# Minibinder design against a cyanobacterial DUF2993 protein

The target was a DUF2993 domain-containing protein from Cyanobacteriota.

Target sequence: MAPEAPEPTGGPVMGLLARGLELWLRQQCEAIERLEIRLEGSGLRLLRGRLDGVRLRARRVVYQAMEIEEVELRCDGIQVRMGSLVRNQAVKLESPFRIQGQVSFSGDGLSRSLSTPAWRGLGDGLADDLLGLTPLAGLRIREDRLLLRAFASGDRDPVEREVVVRADGGTVELRCAEGTPQARLPMDPNIRIERAELGAGLLHLEGEARVSP

Starting minibinder: DEEYEVERVEYKGYRFFRIHYTDDETGERKVAYIYIDFDRGRNRFELYILVADDDDDDNLEAFAPYIQEN

A model of the two together, with the target as the first chain:
């Protein structure tokens, strides 16, 4: 009787990778209500230097003071290297890879996020660029409409204007629905926003990021 | 089915997850060390996993230089 069939010796490594990613992501976020990570492929393919894919889904995430309702990320065809100098198995990422993803934001979540020290400068800048007013009072998303709110000098009631969004040039462009003022979100050069939509009371963004080992 | 016992450890400036687990195929207790780091300024994501047969102090002494050299 032959010993048990050659085991894909990367099986334990696949589970360890998934667990390590989960632990690490939970450390990076101030909050996550739900997090699911699924790895695609086999331990054998991983030992041969390839992870076929990673899928991540999360809900009600707070990352660097930004509140995100839902996150869905996917990576395909990730190259890894197996090292032999240290123990049976040492694994490292070998090549750049791309993350494709979709995220959504609520109006309340964005309002809270933009009022934090980390994001207040962005929020106030948007209010100034689009409305000529500061500070930002918040924003609302009602179905497929985004309403940006800011205080006028001396007024206690905020001014409210409808703003449209679209993906343009790899980032999000915002425009007043009436008039010419516009603004563009600053965007990490490694991130490209490909779609921006309002719907169901949410802002939906889709795009990709490039990451290097 | 696997059961992961996770600890956070630090050695020579590197912070690791140390995971004790049972190999599903052999029933043997094993240990893994996982280093993950993302440097936003350099857009660099690092991930290293070392799997060993036992929890020996020498594992970290071997693993940290491996990470440093690669």
């Amino acid at each position: 009787m032959a010993p048990e069939a050659p085991e894909p010796t990367g099986g334990p490594v696949m589970g360890l990778l998934a667990r390590g990613l989960e632990l690490w992501l939970r450390q990076q976020c101030e909050a996550i209500e739900r997090l699911e990570i699924r790895l695609e492929g086999s331990g054998l393919r991983l030992l041969r230097g390839r992870l076929d894919g990673v899928r991540l889904r999360a809900r009600r995430v707070v990352y660097q003071a930004m509140e995100i309702e839902e996150v869905e990320l996917r990576c395909d065809g990730i190259q890894v290297r197996m090292g032999s100098l240290v123990r049976n198995q040492a694994v490292k990422l070998e090549s750049p890879f791309r993350i494709q993803g979709q995220v959504s934001f609520s109006g309340d979540g964005l309002s809270r996020s933009l009022s934090t020290p980390a994001w207040r400068g962005l929020g106030d800048g948007l209010a100034d660029d689009l409305l000529g007013l500061t500070p930002l009072a918040g924003l609302r998303i009602r179905e497929d409409r985004l309403l940006l709110r800011a205080f006028a000098s001396g007024d206690r009631d905020p001014v409210e204007r409808e703003v449209v969004v679209r993906a343009d040039g790899g980032t999000v462009e915002l425009r007043c629905a009436e008039g010419t003022p516009q603004a563009r979100l600053p965007m990490d050069p490694n991130i490209r926003i490909e779609r921006a939509e309002l719907g169901a009371g949410l802002l939906h963004l889709e795009g990709e990021a490039r990451v290097s080992p | 089915d696997e059961e992961y016992e996770v600890e956070r450890v630090e050695y020579k400036g590197y912070r690791f997850f140390r995971i004790h687990y049972t190999d599903d195929e052999t029933g043997e207790r094993k240990v893994a060390y996982i280093y993950i780091d993302f440097d936003r300024g350099r857009n660099r994501f690092e991930l290293y996993i070392l799997v060993a047969d036992d929890d020996d102090d020498d594992n970290l002494e071997a693993f940290a230089p491996y990470i440093q050299e690669n």

All structures and binding outcomes here were computed, not measured.

## The binder's sheet against the target's helix

Trial 1 made I49L+Y66L, and predicted engagement of the target intensified. On the binder's fourth strand, I49 had touched target L17 and formed a backbone hydrogen bond with target V91. Leucine kept both and added packing against target V13 and V91, perhaps because it branches farther from the backbone. In the binder's helix, position 66 lost its contact with target A90. Neither substitution could be credited alone, and the pair became the baseline.

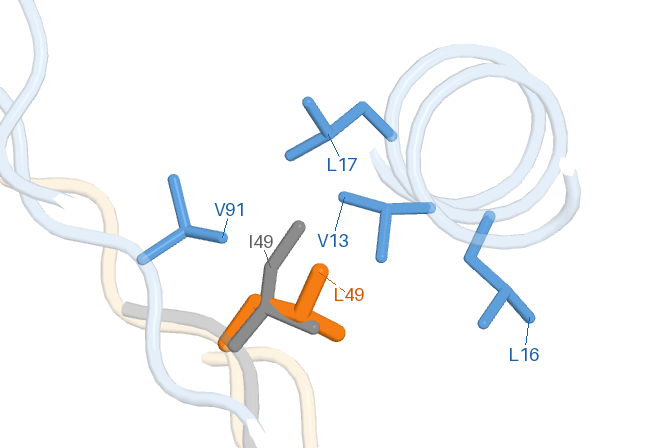
I49L beside target V13, L16, L17 and V91, with the old side chain gray, the new one orange and target residues blue. In every panel, a dashed line is a polar contact in that particular model; the discussion ignores those that don't recur across predictions.

In trial 2, F17V undermined the modelled interaction, so the baseline stayed. On the second strand, binder F17 had lain against target L23 and W24. Valine reached only L23, and binder V6 also lost its contact with that leucine. The smaller side chain was probably too short to cover this hydrophobic patch.

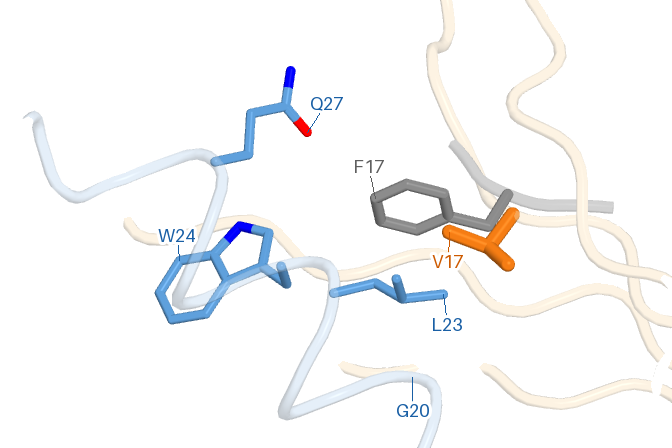
F17V beside target G20, L23, W24 and Q27.

## The fourth strand and the loop before it

With R40V+L49I swapped in for trial 3, the design ended up a far weaker predicted binder and was discarded. Binder R40, in a loop, had hydrogen-bonded to target Q64, which valine's side chain cannot do. Restoring isoleucine at binder position 49 kept target L17 and V91 in reach but lost V13. Either loss could have contributed.

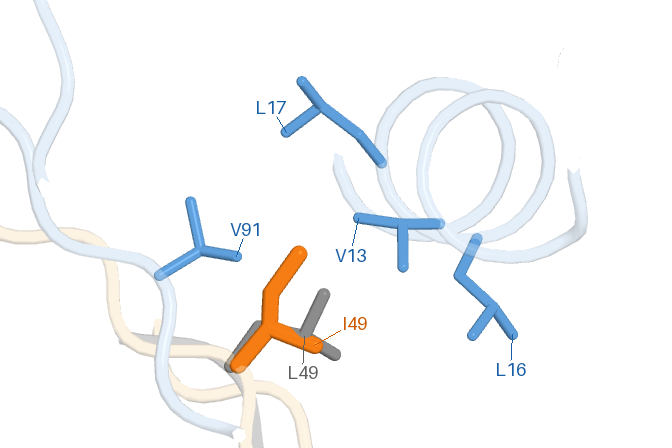
L49I beside target V13, L16, L17 and V91.

Trial 4 turned to G41A, which made little difference to predicted binding and was not kept. This binder loop position had no lasting contact with the target as either residue, and apparently had room for a methyl group.

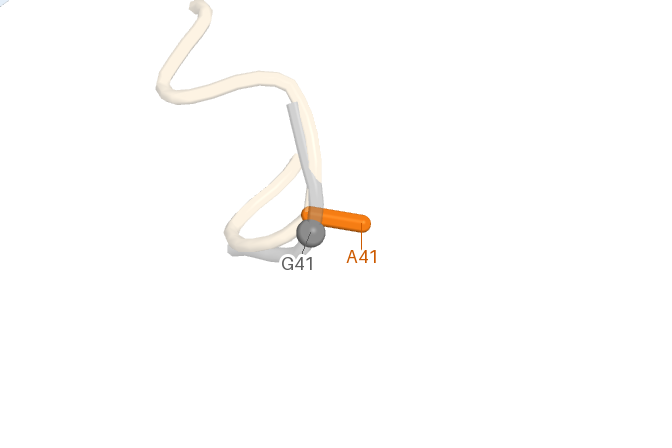
G41A, with no target residue near enough to show.

## Along the target's helix, from P12 to Q27

Y21F+A52Y, in trial 5, left predicted binding essentially unchanged. On the binder's second strand, Y21 had touched target L16, and phenylalanine touched P12 as well. On the fourth strand, A52 had only grazed target R87 and N88, whereas tyrosine rested against N88. The added contacts brought no net benefit, and the baseline stood.

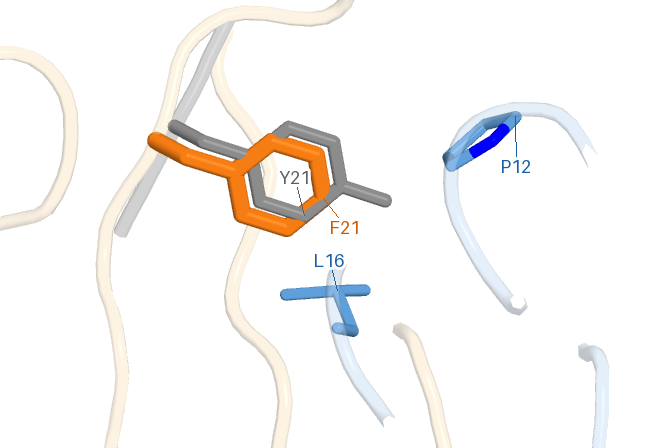
Y21F beside target P12 and L16.

Following V6T+V51I in trial 6, computed affinity stayed near that of the baseline. Threonine, similar in shape to valine, preserved the first strand's contact with target L23. Isoleucine at binder position 51 kept the backbone hydrogen bond to target Q89 and reached V13 and L16. Neither substitution was carried forward.

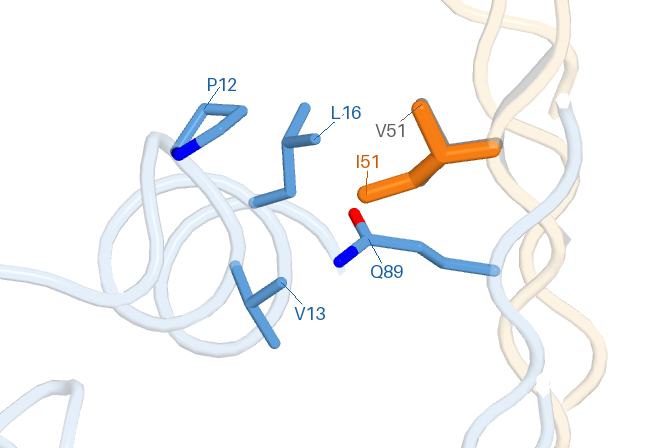
V51I beside target P12, V13, L16 and Q89.

In trial 7, predicted engagement by the F17W variant persisted about unchanged, and phenylalanine was retained. Tryptophan still lay against target L23 but exchanged W24 for Q27. Together with the valine result, this suggested that binder position 17 needed bulk, which either aromatic side chain could supply.

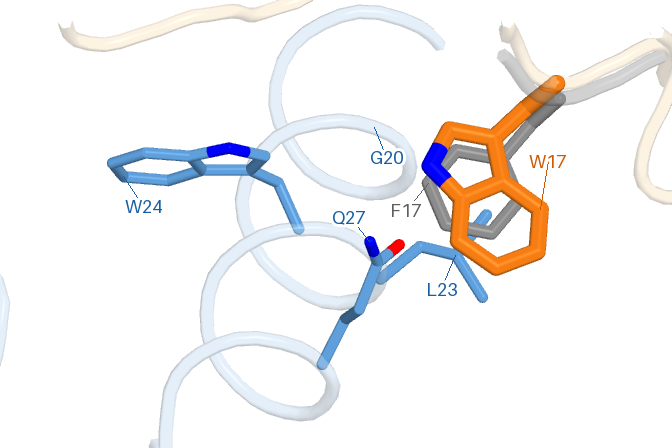
F17W beside target G20, L23, W24 and Q27.

Due to I19E, the modelled interaction in trial 8 was severely undermined, and the substitution was dropped. Binder I19, on the second strand, had packed against target L16. Glutamate kept that contact and even formed a salt bridge with target R19. A likely explanation is that drawing a carboxylate out of water into hydrophobic surroundings cost more than the salt bridge repaid.

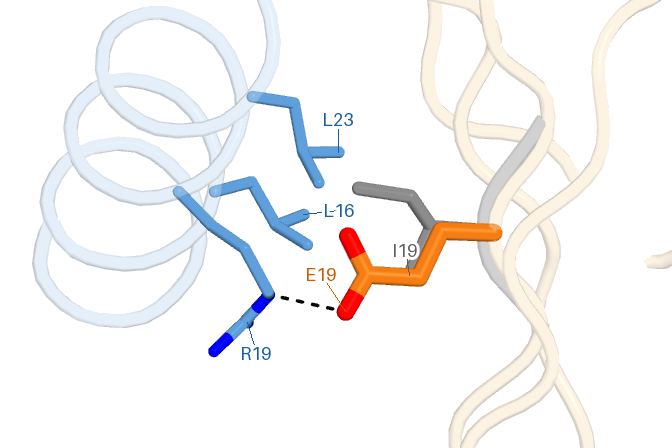
I19E beside target L16, R19 and L23.

## The strand pairing around target V91 and K92

With L49K swapped in for trial 9, the design became a far weaker predicted binder. Binder L49 had nestled among target V13, L17 and V91. The lysine variant was modelled in a different pose, with K49 against the target's L47 and M82 and hydrogen-bonded to the backbone of target L47 and G83. The original nonpolar site probably could not accommodate a charge, and leucine stayed.

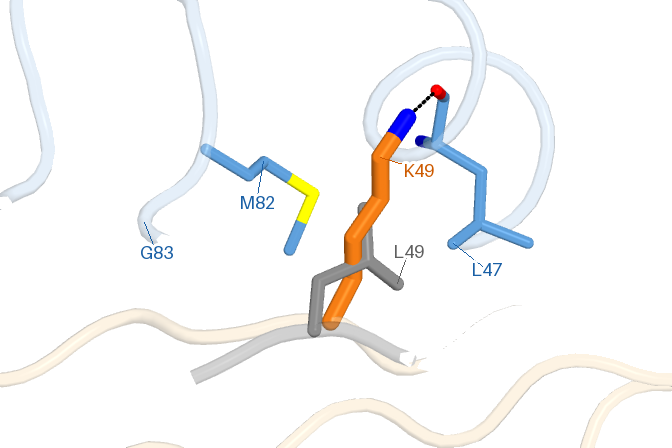
L49K beside target L47, M82 and G83, with the old binder superimposed on the new pose.

Trial 10 brought Y48V, which helped predicted binding and joined the baseline. Both tyrosine and valine at this fourth-strand position touched target K92. Elsewhere, binder L66 gained a backbone hydrogen bond to K92, while binder L47 stopped packing against target L93. Valine favors strand conformations, and its small size may have let the binder's helix approach K92, though the contacts did not establish the cause.

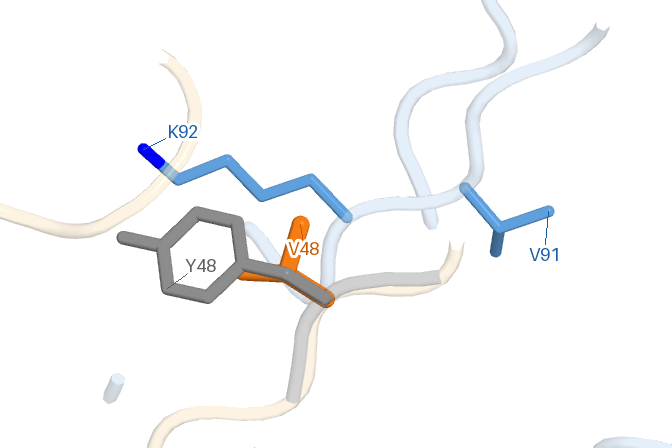
Y48V beside target V91 and K92.

## The periphery

E28D+E69G, in trial 11, left predicted binding about where it was and was not adopted. Binder position 28 lay on the third strand and position 69 near the C-terminus. Neither contacted the target consistently before or after, which fit the neutral result.

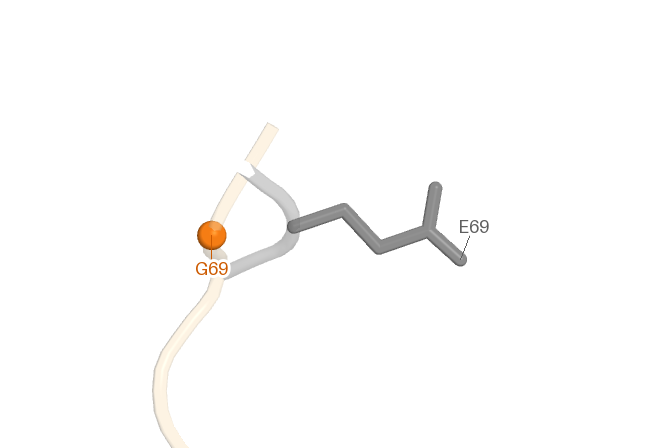
E69G, with no target residue near enough to show.

## Around target L16

Following V51I alone in trial 12, expected affinity was maintained at about the baseline level. The longer side chain again reached target V13 and L16 while the backbone remained paired with Q89. As in trial 6, more hydrophobic contact did not mean a better prediction, and valine was kept.

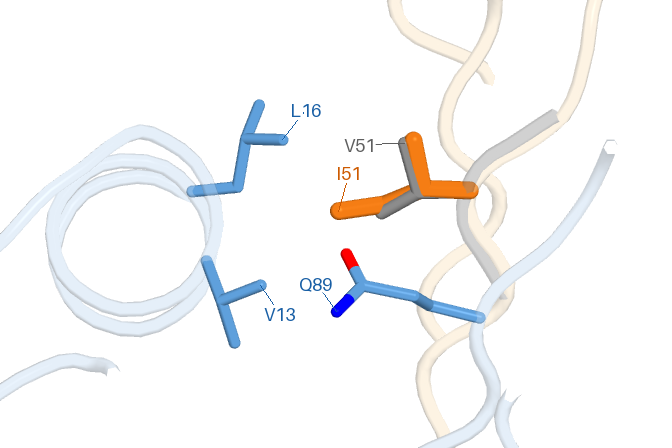
V51I beside target V13, L16 and Q89.

In trial 13, predicted engagement by the A32P variant waned sharply, so alanine stayed. This third-strand position still touched target L16, but binder Y4 and I19 no longer did, and binder I36 lost its backbone hydrogen bond to target W24. Proline lacks an amide hydrogen and restricts the backbone, so it plausibly distorted the sheet that presented those residues.

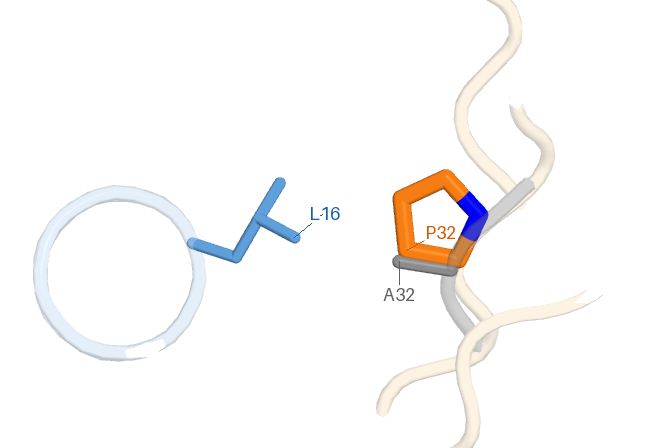
A32P beside target L16.

## The target's C-terminal strand

With F45L in trial 14, the modelled interaction was largely undisturbed, and the baseline was retained. On the fourth strand, binder F45 had contacted target W24, L93, F97 and V211. Leucine lost W24 but kept the others, along with the backbone pairing to target S212. An aromatic ring thus seemed dispensable here.

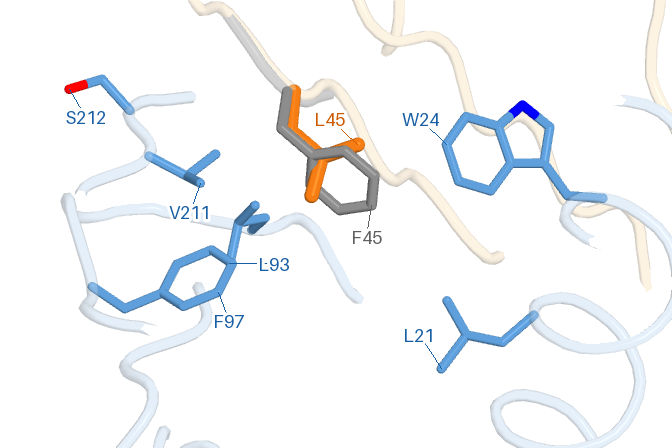
F45L beside target L21, W24, L93, F97, V211 and S212.

Swapping in N43V+V48F for trial 15 gave a far weaker predicted binder, which was set aside. Binder N43 had hydrogen-bonded to target N190 and the backbone of R210. Valine lost those bonds, though it touched target N190 and V211 and stayed paired with S212. Binder F48 still met target K92, but the bond from binder L66 to K92 disappeared. The lost polar contacts, the return of an aromatic ring at position 48, or both may have been responsible.

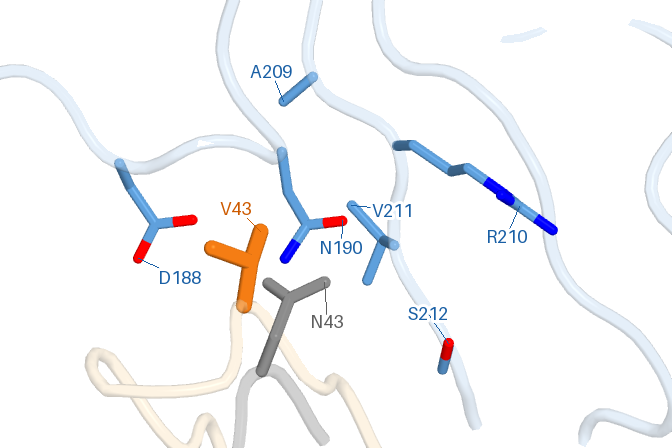
N43V beside target D188, N190, A209, R210, V211 and S212.

## The whole interface

The best design came from trial 10. It carried Y48V+I49L+Y66L and was predicted to bind far better than the start.

Final sequence: DEEYEVERVEYKGYRFFRIHYTDDETGERKVAYIYIDFDRGRNRFELVLLVADDDDDDNLEAFAPLIQEN

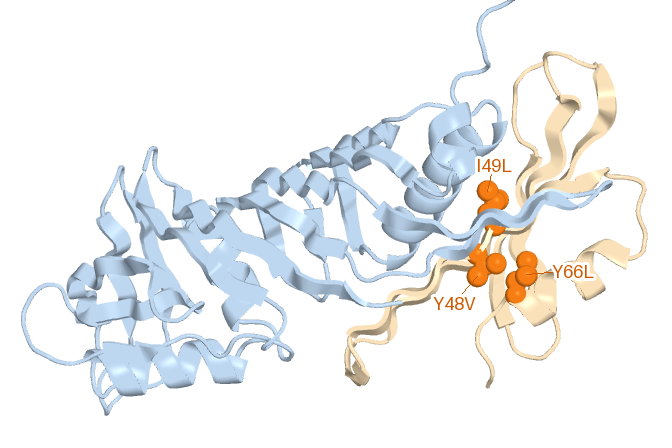
The final complex, with the target pale blue, the binder pale orange and side chains that differ from the start as orange spheres.

The predictions favored a binder whose fourth strand paired with the target's backbone at Q89, V91, L93 and S212, while the hydrophobic face of its sheet covered the target's helix. On the binder, they favored a large aromatic residue at 17, a nonpolar one at 19, phenylalanine or leucine at 45, and valine over tyrosine at 48. Leucine over isoleucine at 49, and the hydrogen-bonding R40 and N43, also looked worth keeping, though that evidence came from paired substitutions.

The predictions disfavored charge at binder positions 19 and 49, a small side chain at 17 and proline at 32. Extra bulk at 51 or 52 offered no evident gain, nor did changes away from the target.